Q: What is the target, and where does the binder sit on it?

A: It is a Uma2 family endonuclease from Eubacteriales. The site spans a helical stretch and neighboring strands and loops, with hydrophobic and charged side chains on its surface. Nothing here is measured: the structures and all effects on binding are a model's predictions.

Q: The target sequence is: MSLPQEKKYSYADLLAWEDDPTHYELYDGQLRALSSPTDVHQLILTELLTQIHTHLRGTCRKIYPAPLDVRLFENNGDNPKNVKTVVQPDLSVACKKNGKVDTRGIHGAPDLIIEILSPSTKQYDCLIKYKLYQQAGVKEYWIVDPDKQLVLVYMLEDGQYYVPEVYTAKDIVPVGVLEDCSVDLTKVFPEE

The starting minibinder, 63 residues long, is: MNLEEMTKEELVELLKENPRLLNDVLEAAVDNPGDPRYEEAYEEFIEYRVEQRRRRRRRRRRR

This is the structural model for those sequences.
Amino acid sequence: MSLPQEKKYSYADLLAWEDDPTHYELYDGQLRALSSPTDVHQLILTELLTQIHTHLRGTCRKIYPAPLDVRLFENNGDNPKNVKTVVQPDLSVACKKNGKVDTRGIHGAPDLIIEILSPSTKQYDCLIKYKLYQQAGVKEYWIVDPDKQLVLVYMLEDGQYYVPEVYTAKDIVPVGVLEDCSVDLTKVFPEE
Amino acid sequence: MNLEEMTKEELVELLKENPRLLNDVLEAAVDNPGDPRYEEAYEEFIEYRVEQRRRRRRRRRRR
């Protein structure tokens, strides 16, 4: 059992701390500091970003690497002191023309979120985000495991994620929410 | 069905037979972070899915 957090925070608190070099996520008022990523994490992120970004050129959809605030349950115009859930996914895809992207980041559910596991973020921790992204209505959620060289793909169906498709480092993965977009995993994981 | 009464092995077999219950097992894992059965069952089930994927890929290479 982790120690309970004695104070609940809001996005207003995070905005007051924007000069802090530590980045934070917020889960229904519970604060979580983010650790710096490893070189392997950043290499995987860069390749995924490059492949998907290249496909998205000329469309309204954009892919954003962390850091970027995603206020999953923010309604348009919500007071930051009432916003209790803010994440910084490794990669997020959203359409700029839908009014969901502003100077602070994304409000509402991105179409696609990709999370890359790290030593400080185990598969179990990404299961917490699974529940959160399902609730928010994120249409497609990827968990990328660098150690096992796996990609799990959850697709939202009738408000729920079901059994993920499982892909290995030798696979081509279709990006379900993007027309004619696939990711070549043979180029994603650094050589051991 | 009461997931709290099942062993890790029973949970894995449940998932193999009823993949739609994955959401229930994942909810249990999130709600019970000190109980390793749910996470371990999920991980073992994922490895089962990996092996099924490898079998499909091997058939494709033969063509």

How do they meet?

A: Binder helix 2 lies against target L127, Y130 and K131 and the loop around V163. Binder helix 3 runs from target Q123, past L150, L152 and V166, to D171. Each trial mutates the parent sequence, meaning the best design so far, and is compared with it.

Q: The first trial is E47N, in helix 3, where E47 only grazes target K148. What happens?

A: Predicted binding is about the same, so the parent sequence stays. N47 also grazes K148, and binder P33 loses contact with target Y124. So marginal a contact probably gains little from its charge.

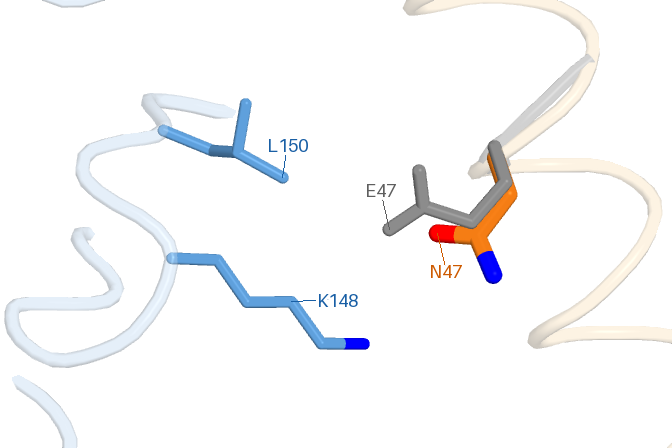
E47N beside target K148 and L150, with the old side chain in gray, the new one in orange and target residues in blue. In every panel, a dashed line is a polar contact in that particular model; the text follows the consensus of the predictions, so the two can differ.

Q: Farther along helix 3, R57 hydrogen-bonds to target T168, rests on K170 and forms a salt bridge with D171. What does R57N do?

A: It is computed to be neutral and is not kept. N57 has only a hydrogen bond to D171, and binder Y42 leaves target Q123. The arginine's polar contacts may be worth little in competition with water.

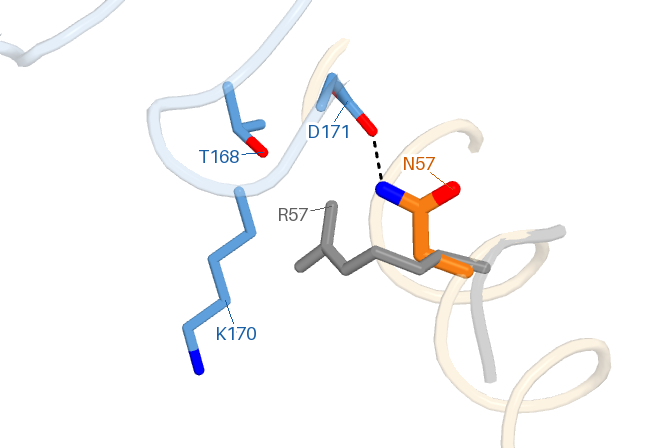
R57N with target T168, K170 and D171.

Q: Its neighbor R56 has no lasting contact with the target. How does R56K fare?

A: Predicted binding hardly moves, and R56 stays. The lysine finds no steady partner either and preserves the charge, which likely leaves the interface undisturbed.

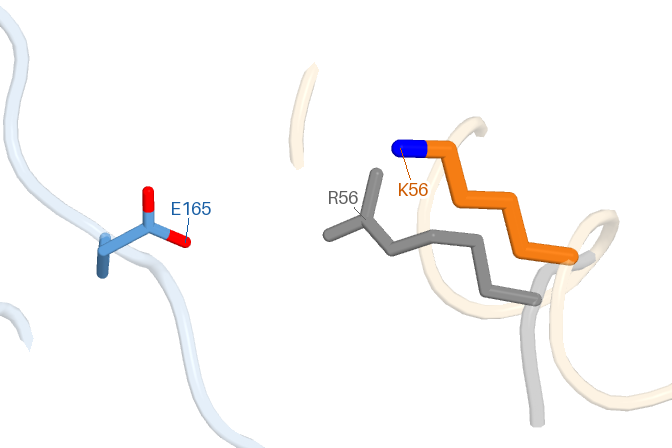
R56K with target E165.

Q: E39, in helix 3, lies against target Y124. What about E39S?

A: The variant is predicted to bind about as well, and is set aside. The short serine makes no steady target contact, suggesting that the glutamate's contact contributes little.

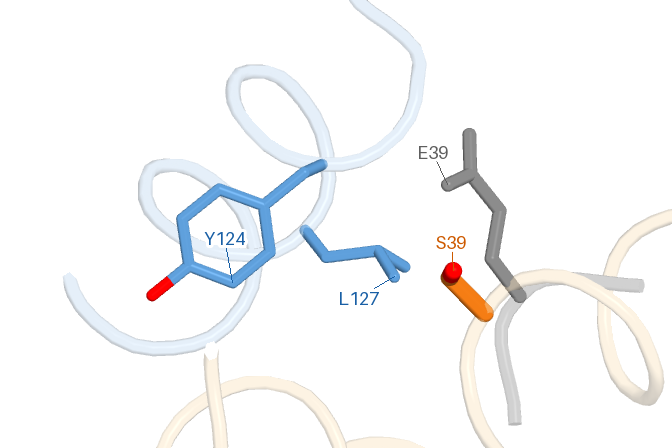
E39S with target Y124 and L127.

Q: In helix 2, V30 touches target L127 and has a backbone hydrogen bond to Y124. What comes of V30M?

A: It is a comparable predicted binder, so V30 remains. M30 lies against target Y130 and K131 instead, and binder P33 comes off Y124. This looks like an even exchange of contacts.

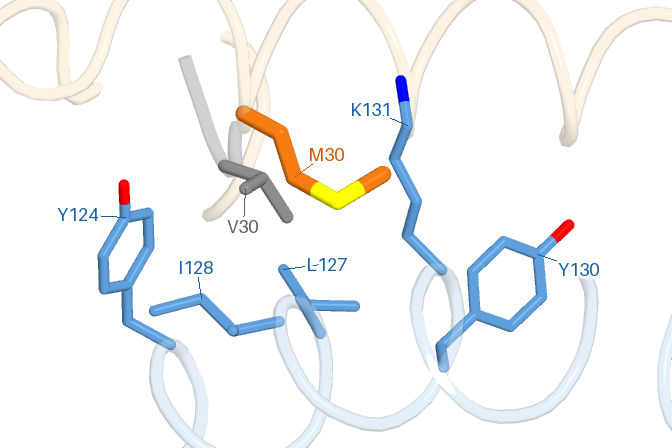
V30M with target Y124, L127, I128, Y130 and K131.

Q: R49, in helix 3, rests on target V163 and V166. What does R49L do?

A: It is predicted to improve binding and enters the parent sequence. L49 touches both valines and also target P164. All three are nonpolar, so leucine probably suits them by covering the patch without bringing a charge close to it.

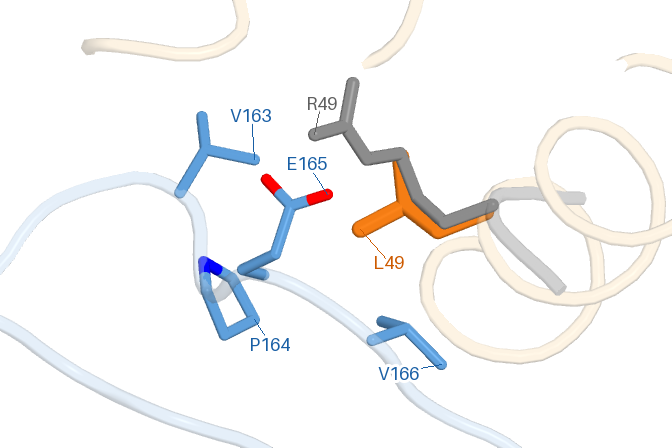
R49L with target V163, P164, E165 and V166.

Q: In this parent sequence, R20 of helix 2 lies against target Y162 and hydrogen-bonds to it. And R20K?

A: Predicted binding is similar, and the mutation is dropped. K20 merely brushes target Y162 and V163, so the arginine's closer contact appears dispensable.

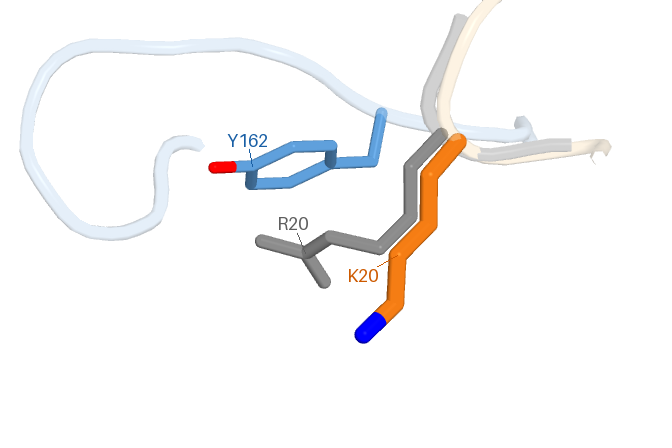
R20K with target Y162.

Q: One turn along, N23 hydrogen-bonds to target Y130 and Q134. How does N23D turn out?

A: It is computed to make little difference, so N23 stays. D23 keeps both bonds and adds a salt bridge to target K131, while binder R20 loses its hydrogen bond to target Y162. That loss, or the cost of stripping water from a carboxylate, may cancel the gain.

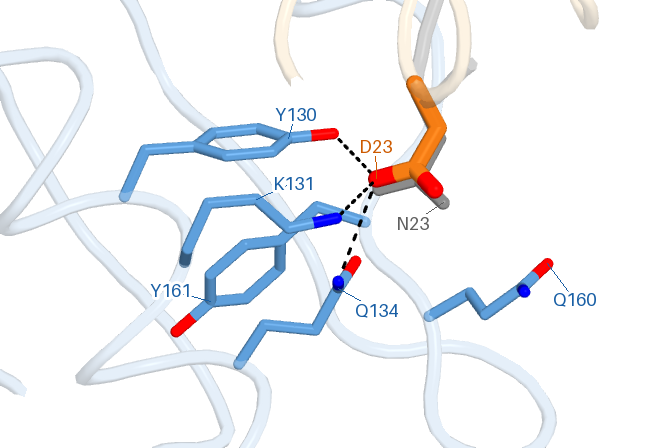
N23D with target Y130, K131, Q134, Q160 and Y161.

Q: D31, also in helix 2, forms a salt bridge with target K131. What follows from D31E?

A: Predicted binding holds level, and the parent sequence is unchanged. E31 has no stable target contact. Elsewhere, binder V30 picks up target I128, and binder R20 loses its hydrogen bond to target Y162. The salt bridge does not seem essential.

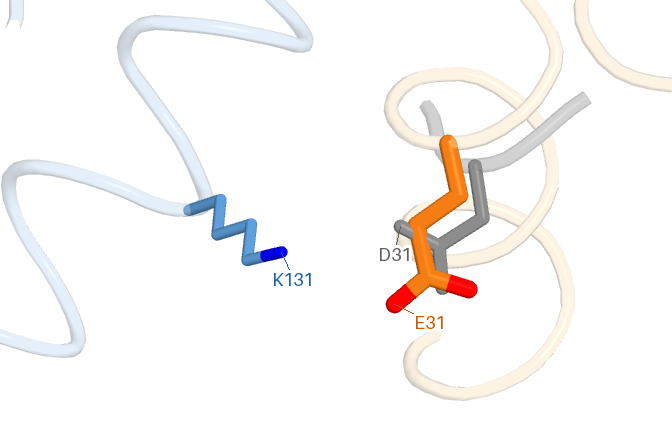
D31E with target K131.

Q: Back in helix 3, E39 now leans on target Q123. What about E39F?

A: This is a better predicted binder, and F39 is carried forward with L49. The ring contacts target Q123, C126 and L127. Around it, binder A29 gains target L127, binder V30 gains target I128, and binder Y42 shifts from target L127 to C126. Binder P33 and E43 lose their contacts with target Y124 and Q123, respectively. Since serine here is neutral in an earlier parent sequence, the benefit likely comes from adding a large nonpolar surface more than from removing the acid.

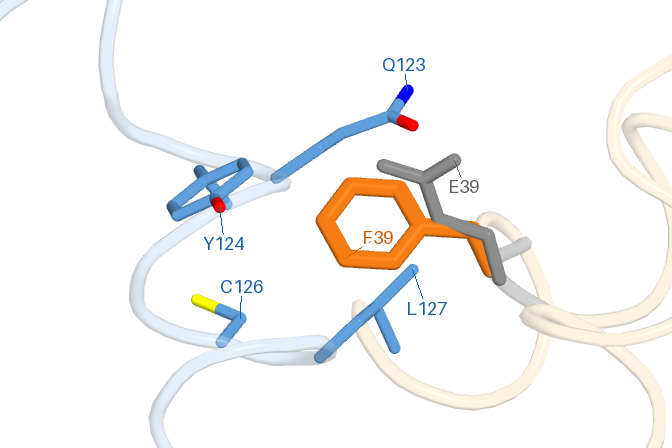
E39F with target Q123, Y124, C126 and L127.

Q: A29, in helix 2, now touches target L127. What does A29T do?

A: Predicted binding is weaker, so A29 stays. T29 touches target Y124 instead. Along the helix, binder P19, R20 and V30 lose target V163, Y162 and I128, respectively. Binder L22 gains target P164, binder E27 a hydrogen bond to target Q134, and binder D31 a salt bridge to target K131. Threonine branches close to the backbone and suits a helix less than alanine does, so it may unsettle how helix 2 sits.

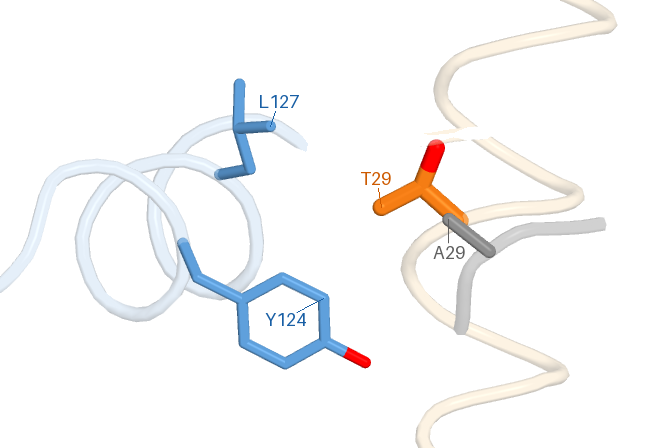
A29T with target Y124 and L127.

Q: E27, on the same helix, has a salt bridge with target K131. How does E27M fare?

A: It is computed to be favorable and joins F39 and L49 in the parent sequence. M27 lies against target Y130 and K131. Binder L22 gains target P164, while binder V30 loses target I128. Lysine has a long hydrocarbon stem, and covering that and the adjacent tyrosine ring is plausibly worth more than pairing with its charge.

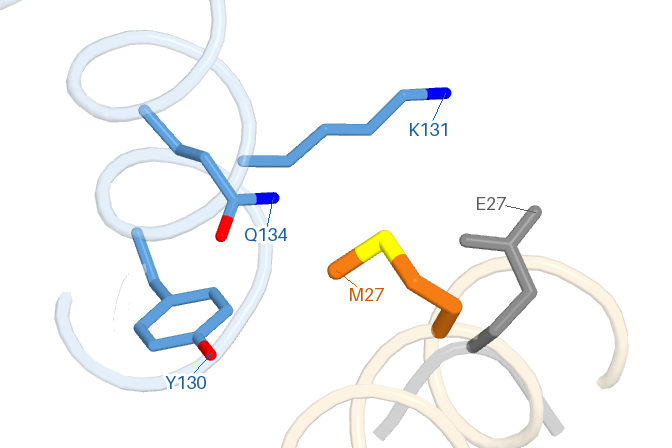
E27M with target Y130, K131 and Q134.

Q: The adjacent A28 makes no steady target contact. What happens with A28L?

A: Predicted binding is essentially unchanged, and A28 remains. Leucine does not engage the target either, so its extra nonpolar surface presumably has nothing there to cover.

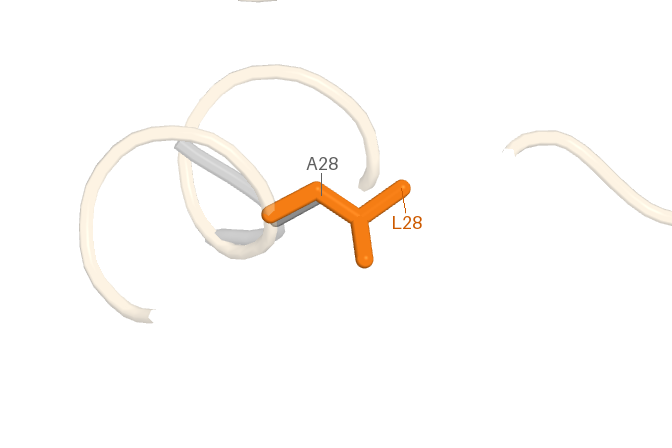
A28L, with no target residue near enough to be drawn.

Q: Binder R20 still rests on target Y162. What about R20Y?

A: It is predicted to bind much like the parent sequence and is not adopted. Y20 only skims target V163, and binder L22 loses target P164. With lysine also neutral, this position seems tolerant.

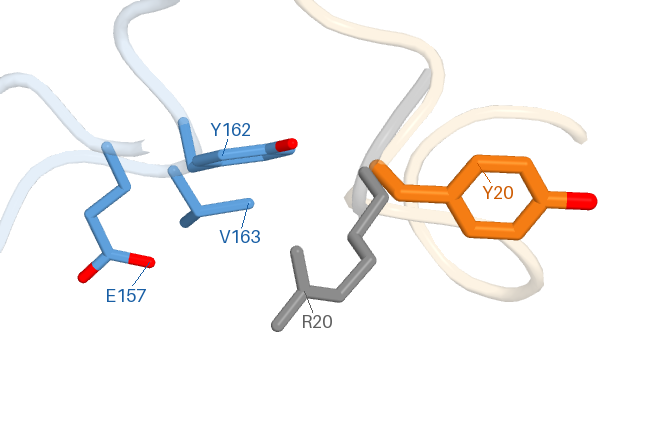
R20Y with target E157, Y162 and V163.

Q: P19, early in helix 2, sits against target V163. What comes of P19I?

A: It is predicted to impair binding, so P19 stays. I19 still touches V163, and binder Y42 gains a hydrogen bond to target Y154, so the contacts do not explain the result. Proline's rigid backbone may help set the start of the helix.

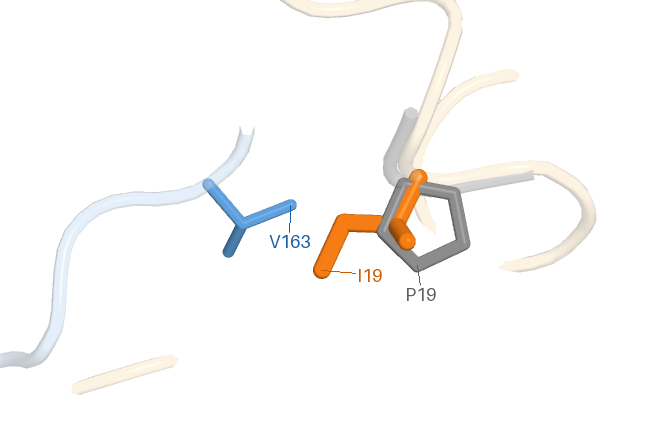
P19I with target V163.

Q: V50, in helix 3, contacts target L150 and V166. What does V50A do?

A: The computed effect is negligible, and V50 is retained. A50 keeps only L150, and binder R53 loses its hydrogen bond to the backbone of target V166. Binder I46 now reaches V166, which may compensate.

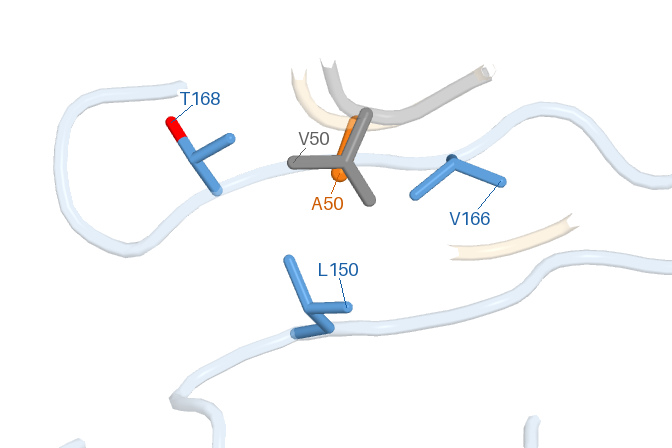
V50A with target L150, V166 and T168.

Q: In the current parent sequence, binder E47 forms a salt bridge with target K148. How does E47R turn out?

A: Predicted binding stays about level, and E47 remains. R47 has no lasting target contact, while binder L49 regains target V163. As both asparagine and a reversed charge are tolerated, this acid probably matters little.

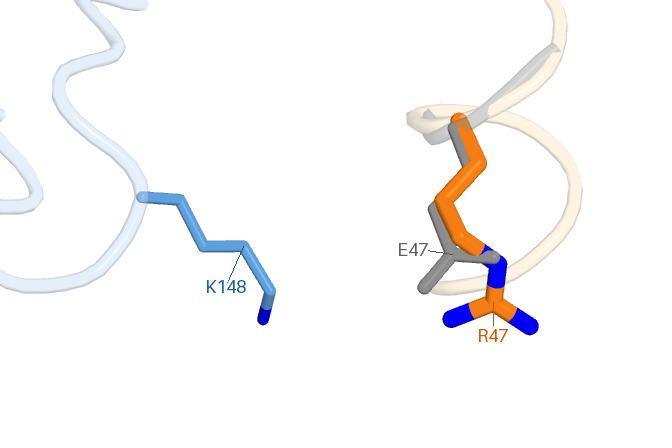
E47R with target K148.

Q: Binder A29 still touches target L127. What about A29Q?

A: It is an equivalent predicted binder, so the parent sequence stands. Q29 keeps the L127 contact. Glutamine is larger than threonine but is comfortable in helices, which suggests that threonine's trouble is branching near the backbone rather than size.

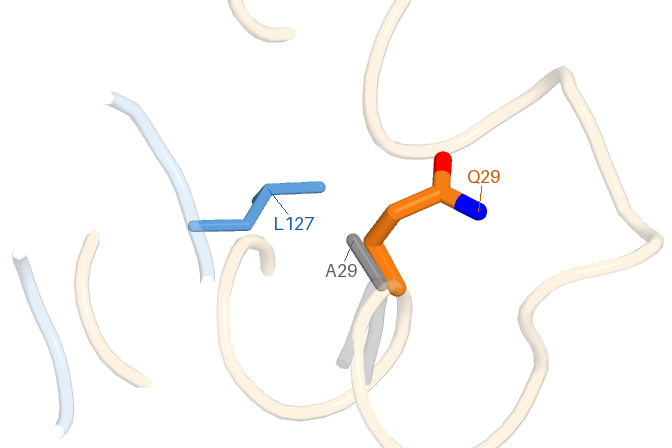
A29Q with target L127.

Q: Which design is best overall?

A: The one combining E27M, E39F and R49L. It is a far better predicted binder than the start, and its interface is modelled with confidence. Its sequence is: MNLEEMTKEELVELLKENPRLLNDVLMAAVDNPGDPRYFEAYEEFIEYLVEQRRRRRRRRRRR

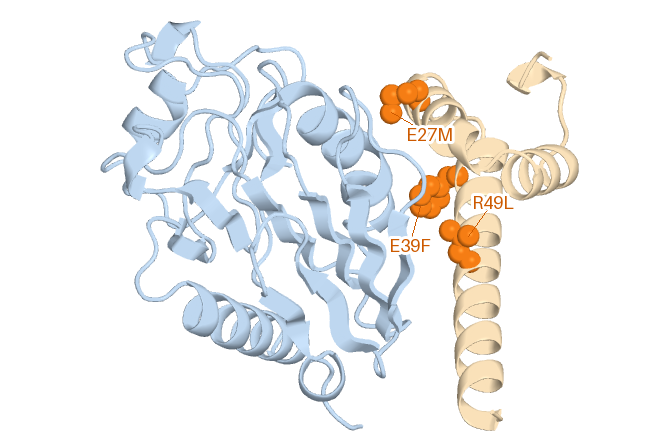
The final complex, with the target in pale blue, the binder in pale orange and the changed side chains M27, F39 and L49 as orange spheres.

Q: What does this target want from a binder?

A: The predictions favor nonpolar side chains in place of charged ones at three binder positions: methionine at 27 against target Y130 and K131, an aromatic ring at 39 against target Q123, C126 and L127, and leucine at 49 by target V166. Placement matters, since extra nonpolar bulk at binder 28 or 30 brings no predicted gain.

Binder L22, L26, V30, Y42, I46 and V50 fill out the modelled interface. Binder N23 hydrogen-bonds to target Y130 and Q134, and binder R53 and R57 pair with target D171. Several of these positions are never mutated, so their individual worth is unknown. Changes to the polar contacts at binder 20, 23, 31, 47 and 57 leave predicted binding about the same, so a salt bridge alone is a poor guide to a residue's value.

The predictions also favor keeping proline at binder 19 and alanine or glutamine at 29. The substitutions to avoid are isoleucine at 19 and threonine at 29.